Crl is a small bacterial protein that binds the stress-response sigma factor RpoS. The site addressed here is formed mainly by three loops and the neighboring strands, with charged side chains around a hydrophobic patch.

Target sequence: MSEGVSYKRLLRKFLAIGPYLREEQCREGCYRFDCLSVCVSAKPAPDRREFWGWWLTLEQEERAFTYHYQFGFYDVEGVWQEKALPKKHQDEVERTLNQFYERLSALLGDLECQLIPAEHLAQERVITAA

Starting 68-residue minibinder: SFIRLFLKGLSKKERKKLEKFAKEQIKILDEKIKKAEKSDKKIYEIIKKVFEEIVIQAVFIKRIKRQQ

None of these binders was made or assayed, and all structures and binding effects are computed predictions.

In the starting model, the binder's third helix supplied most of the interface. Its Ile56 lay against Crl Pro46 and Phe51, and its Phe60 against Crl Leu36 and Tyr74, while its Arg63 and Gln67 hydrogen-bonded to the target backbone. Binder Arg4, Lys8, Lys23 and Glu52 formed salt bridges with Crl Asp34, Glu24, Asp47 and Arg49, respectively. Each mutant was built from, and compared with, the best design so far, called the baseline. All substitutions were in the binder.

## Mutant 1

K8M left predicted binding about the same. Lys8, in the first helix, had paired with Crl Glu24, which methionine only grazed. The salt bridge therefore seemed dispensable, but the substitution brought no advantage and was not kept.

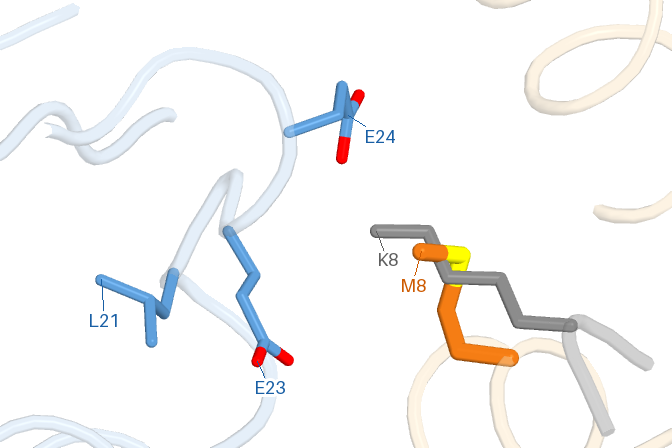
K8M near Crl Leu21, Glu23 and Glu24, with the old side chain in gray, the new one in orange and target residues in blue. Here and below, any dashes link polar atoms that lie close in one sampled model; a bond that most other predictions lack is treated as absent in the text.

## Mutant 2

With R4K+I56L+Q67K, predicted binding was much weaker. The original residues had provided the salt bridge to Crl Asp34, packing against Crl Pro46 and Phe51, and a hydrogen bond to the backbone of Crl Gly78. The mutant could not be placed reliably on the target, and the loss could not be assigned to any one substitution.

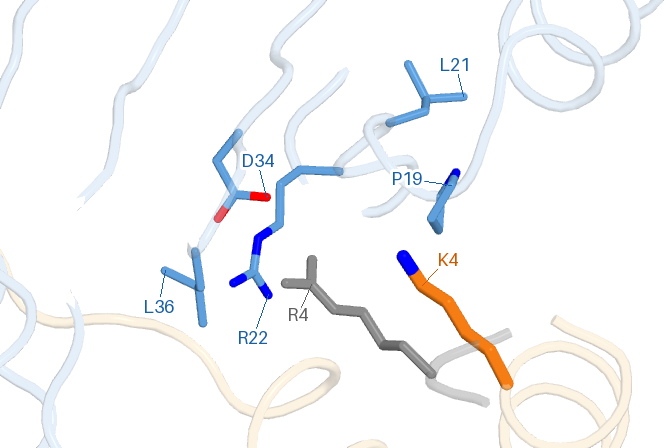
R4K beside Crl Pro19, Arg22 and Asp34.

## Mutant 3

The predicted effect of S1Y+E52D+Q67I was negative. Binder Ser1 had only brushed Crl Pro19, whereas Glu52 had engaged Crl Pro46 and Arg49, and Gln67 had bonded to Crl Gly78. No dependable model of the complex emerged. The shorter aspartate may have reached Arg49 less easily, and an isoleucine side chain cannot form hydrogen bonds. The starting design remained the baseline.

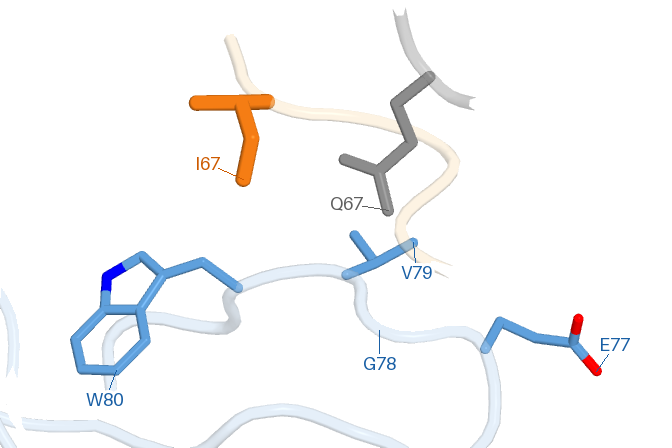
Q67I, overlaid on the earlier design's pose, near Crl Glu77, Gly78, Val79 and Trp80.

## Mutant 4

R63K made predicted binding much stronger and was carried forward. Like arginine, lysine at this third-helix position hydrogen-bonded to the backbones of Crl Asp47 and Val76 and rested against Val76, Glu77 and Gly78. Elsewhere, binder Leu5 gained contact with Crl Pro19. The compact amino group may fit between the two target loops better than a broad guanidinium group, although the nearly unchanged contacts did not explain so large a gain.

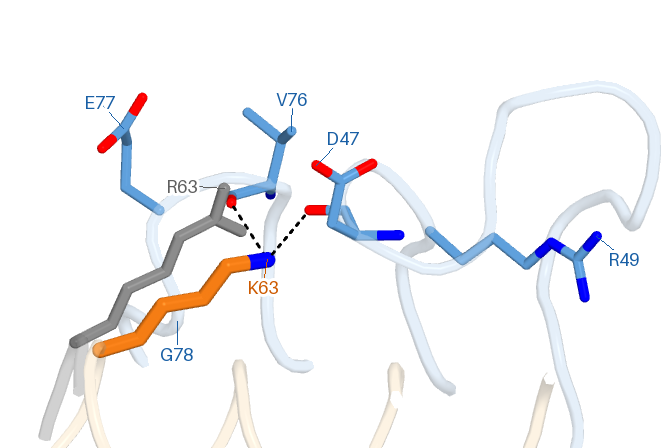
R63K among Crl Asp47, Arg49, Val76, Glu77 and Gly78.

## Mutant 5

V59R+F60W had a strongly negative predicted effect and was discarded. In the baseline, Val59 touched Crl Asp47, and Phe60 sat among Crl Arg22, Leu36 and Tyr74. Both replacements were larger and may have crowded the center of the interface, but the bound arrangement was too uncertain to show this.

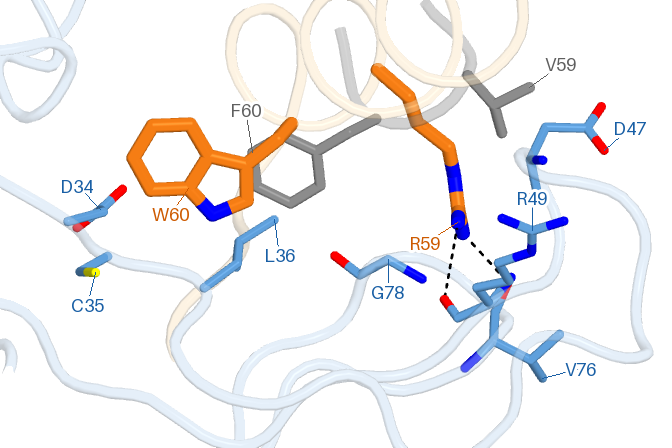
V59R+F60W with Crl Asp34, Leu36, Asp47 and Arg49.

## Mutant 6

I64L was essentially neutral for predicted binding, and the baseline was retained. Either isomer packed from the third helix against Crl Arg22. Binder Arg4 gained hydrogen bonds to the backbones of Crl Pro19 and Tyr20, while binder Lys8 lost its salt bridge to Crl Glu24. These shifts may have been minor or may have offset each other.

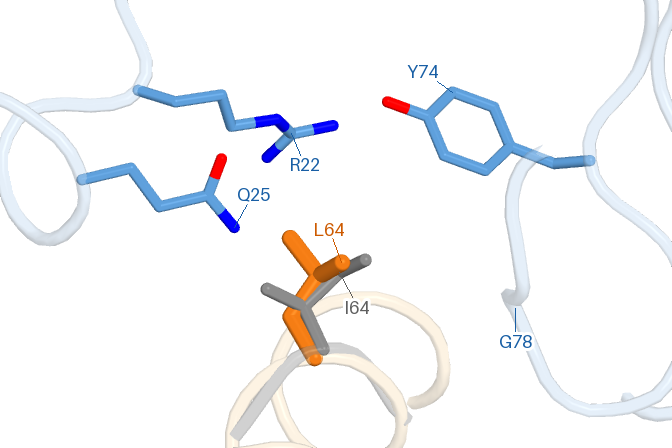
I64L near Crl Arg22, Gln25, Tyr74 and Gly78.

## Mutant 7

Predicted binding was stronger with V59A+I64M, which became the baseline. Alanine preserved valine's contact with Crl Asp47, while methionine gave up isoleucine's packing against Crl Arg22 and only skimmed Gln25 and Gly78. Binder Arg4 gained hydrogen bonds to the backbones of Crl Tyr20 and Leu21, along with packing against Tyr20. Removing two β-branched side chains may have favored the third helix or let it settle more comfortably, but neither substitution was examined alone.

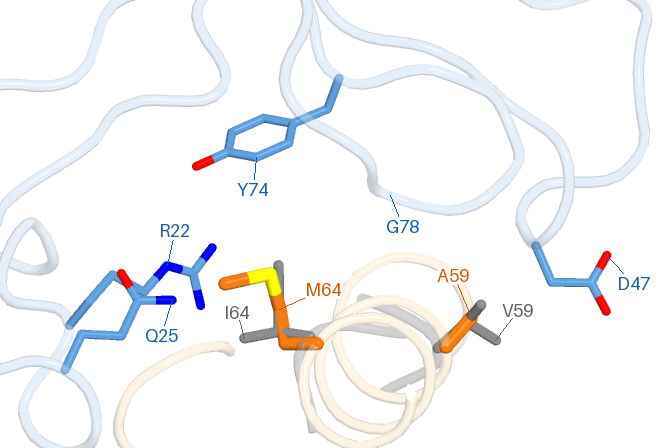
V59A+I64M with Crl Arg22, Gln25, Asp47, Tyr74 and Gly78.

## Mutant 8

K8M+I46A+I61K had a positive predicted effect, and all three substitutions were kept. Lys8 had paired with Crl Glu24 but also lay near the positively charged Crl Arg22. Met8 instead made a hydrophobic contact with Crl Leu15. Lys61, replacing a third-helix isoleucine with no stable target contact, took over the Glu24 salt bridge, and position 46 made no lasting contact before or after. Binder Arg4 added a bond to the backbone of Crl Asp34 and ceased packing against Arg22.

Because K8M alone had been neutral in the starting design, the gain may have depended on moving the positive charge to a better location. A contribution from I46A could not be excluded.

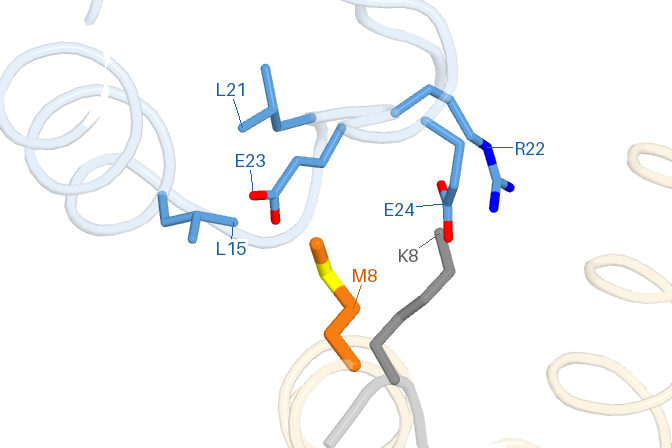
K8M near Crl Leu15, Arg22 and Glu24.

## Mutant 9

A59I+F60L+Q67F gave much weaker predicted binding. The substitutions added bulk beside Crl Asp47, removed the aromatic ring lying among Crl Arg22, Leu36 and Tyr74, and eliminated the amide that bonded to Crl Gly78. Any of these could have mattered, and no trustworthy pose was available to distinguish them. The baseline stood.

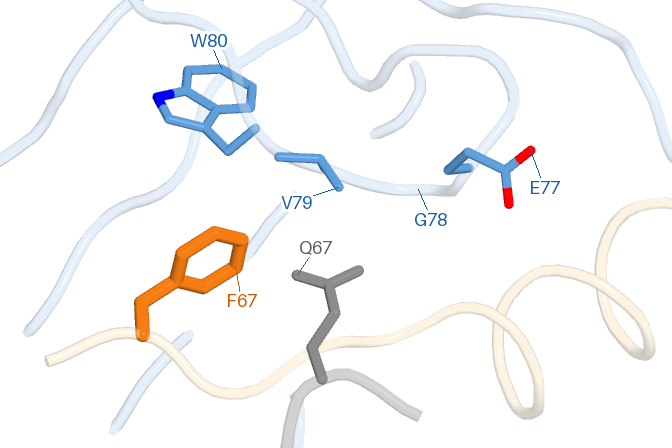
Q67F, superimposed on the earlier design's pose, beside Crl Glu77, Gly78, Val79 and Trp80.

## Mutant 10

Q67F alone weakened predicted binding and was not adopted. Gln67, at the end of the third helix, had both touched Crl Val79 and hydrogen-bonded to the Gly78 backbone. Phenylalanine lay against Crl Glu77 and Val79 but lost the bond, and the extra packing apparently did not compensate. The smaller penalty than in mutant 9 suggested that A59I, F60L or both had added to that loss.

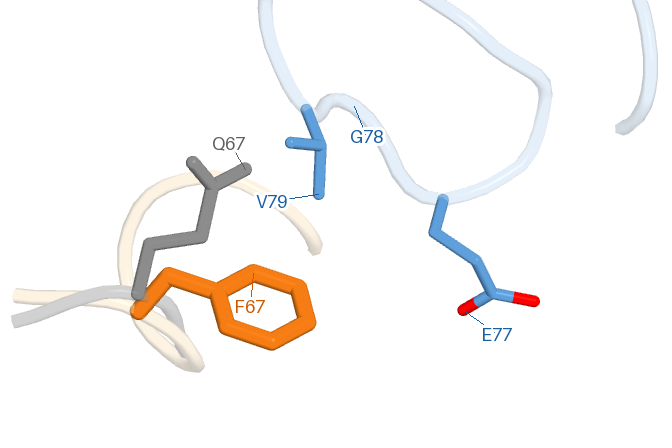
Q67F with Crl Glu77, Gly78 and Val79.

## Mutant 11

For S1I+Q67Y, the predicted effect was strongly negative, and neither substitution was kept. Ile1, like serine, made only glancing contact with Crl Pro19. Tyr67 still touched Crl Val79 but, despite its hydroxyl, did not reproduce glutamine's bond to Gly78. This again pointed to the value of that bond, although the contacts did not establish why the loss exceeded that of Q67F.

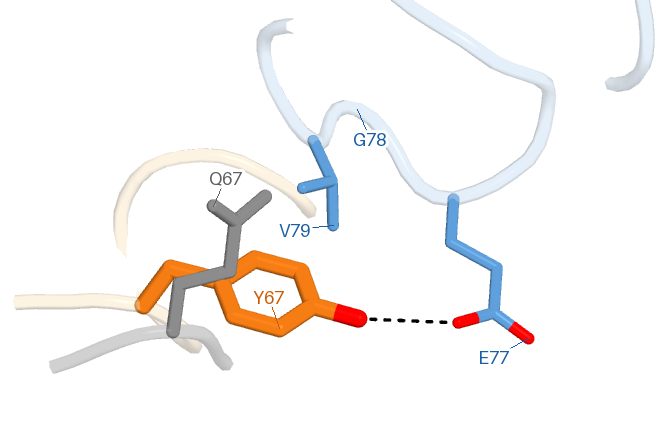
Q67Y next to Crl Glu77, Gly78 and Val79.

## Mutant 12

Predicted binding became much weaker with M8E+K61Q+K63R, leaving the baseline in place. Glu8 exchanged methionine's contact with Crl Leu15 for a position near the like-charged Crl Glu23. Gln61 lost the salt bridge to Crl Glu24 and scarcely reached Arg22. Arg63 kept its packing and the bond to Crl Asp47, but bonded to the backbone of Arg49 instead of Val76. Charge repulsion, the missing ion pair and the reversal of R63K were all plausible contributors.

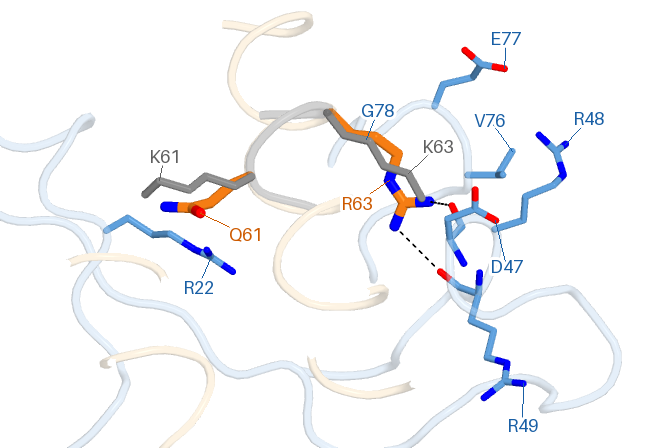
K61Q+K63R among Crl Arg22, Asp47, Arg49 and Val76.

## Mutant 13

F60Y had a large negative predicted effect and was set aside. The ring still met Crl Leu36 and Tyr74, but it left Arg22, reached Phe51 and Gly78, and the residue hydrogen-bonded to the Arg49 backbone. Accommodating a hydroxyl in this largely hydrophobic patch probably cost more, in lost solvation or altered fit, than the new contacts returned.

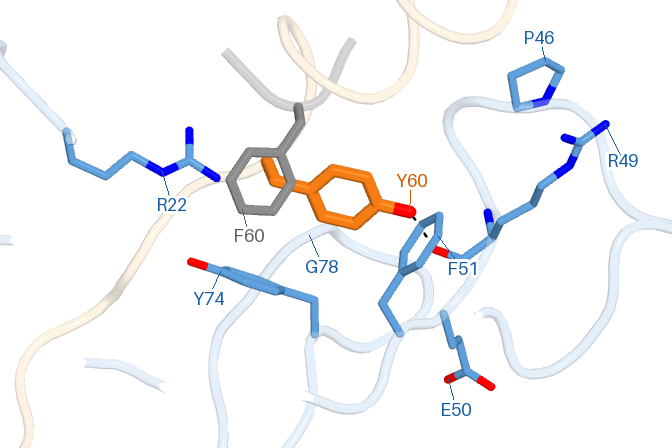
F60Y with Crl Arg22, Arg49, Phe51, Tyr74 and Gly78.

## Mutant 14

I56L sharply weakened predicted binding, so isoleucine was retained. Both side chains packed against Crl Pro46 and Phe51, and the contacts thus offered no explanation. Since the isomers differ in branching rather than size, this part of the target may be sensitive to exact shape.

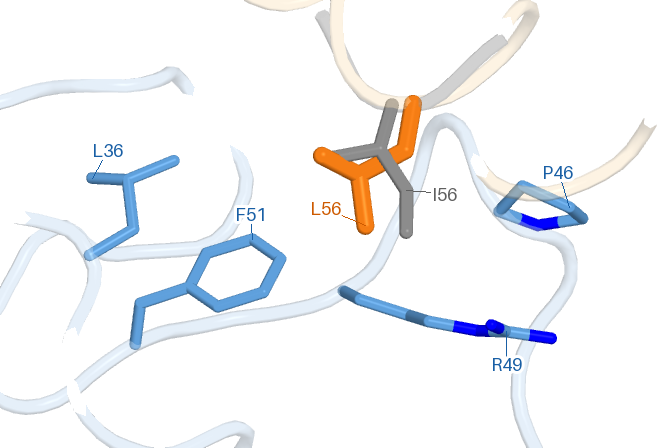
I56L near Crl Leu36, Pro46, Arg49 and Phe51.

## Mutant 15

With A59V+F60Y, predicted binding was much weaker, and the baseline did not change. Valine, like alanine, touched Crl Asp47. Tyr60 this time kept phenylalanine's packing partners and added hydrogen bonds with Crl Asp34 and Tyr74. Binder Leu5 shifted from Crl Pro19 to Leu15, and binder Glu19 no longer lay near the like-charged Crl Asp47. Given mutant 13, tyrosine could have accounted for the loss, leaving the role of valine unresolved.

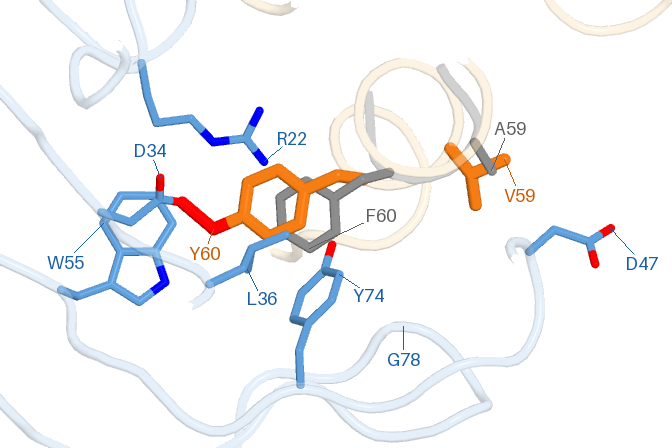
A59V+F60Y with Crl Arg22, Asp34, Leu36, Asp47 and Tyr74.

## Mutant 16

The predicted effect of I56L+F60T was strongly negative, and the mutant was dropped. It yielded no reliable bound structure. Leucine had already proved a poor replacement against Crl Pro46 and Phe51, and the small, polar threonine was unlikely to fill the space that Phe60 occupied among Crl Arg22, Leu36 and Tyr74.

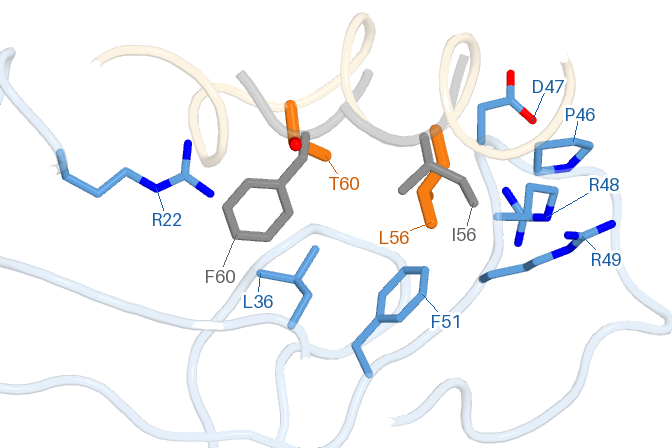
I56L+F60T, placed on the earlier design's pose, near Crl Arg22, Leu36, Pro46 and Phe51.

## The best design and what Crl favors

Mutant 8 was the best design overall. It carried K8M+I46A+V59A+I61K+R63K+I64M, and its predicted binding was much stronger than that of the starting design. Its interface was modelled with confidence, and in it binder Met64 rested against Crl Tyr74.

Final sequence: SFIRLFLMGLSKKERKKLEKFAKEQIKILDEKIKKAEKSDKKIYEAIKKVFEEIVIQAAFKKKMKRQQ

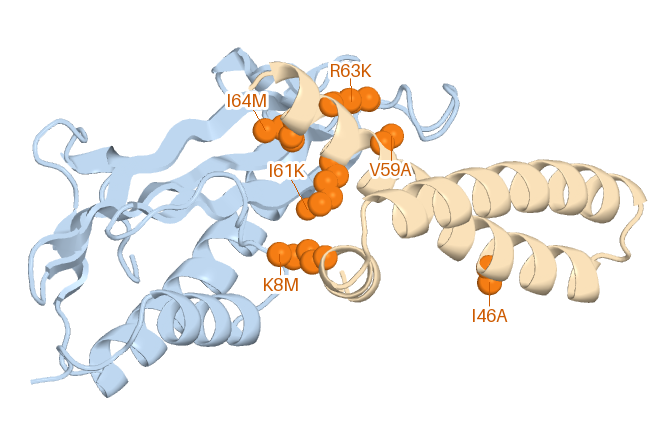
The final complex, with Crl in pale blue, the binder in pale orange and side chains that differ from the start as orange spheres.

The predictions favored a closely fitted hydrophobic center on the binder's third helix, with isoleucine at position 56 against Crl Pro46 and Phe51, and phenylalanine at 60 against Crl Arg22, Leu36 and Tyr74. Beside it, they favored side chains that donate hydrogen bonds to the target backbone: lysine at 63 for Crl Asp47 and Val76, and glutamine at 67 for Crl Gly78. Binder Ala59 and Met64, and the arrangement of Met8 on Crl Leu15 with Lys61 at Crl Glu24, helped only as parts of combined substitutions. Binder Arg4 and Glu52 supplied flanking salt bridges whose individual worth was not isolated.

The predictions argued against leucine at 56, tyrosine at 60, arginine at 63 and aromatic residues at 67. Less directly, they disfavored other replacements of Phe60, bulk at 59 and negative charge near Crl Glu23. At this site, neither a conservative substitution nor an added contact guaranteed that predicted binding would be preserved.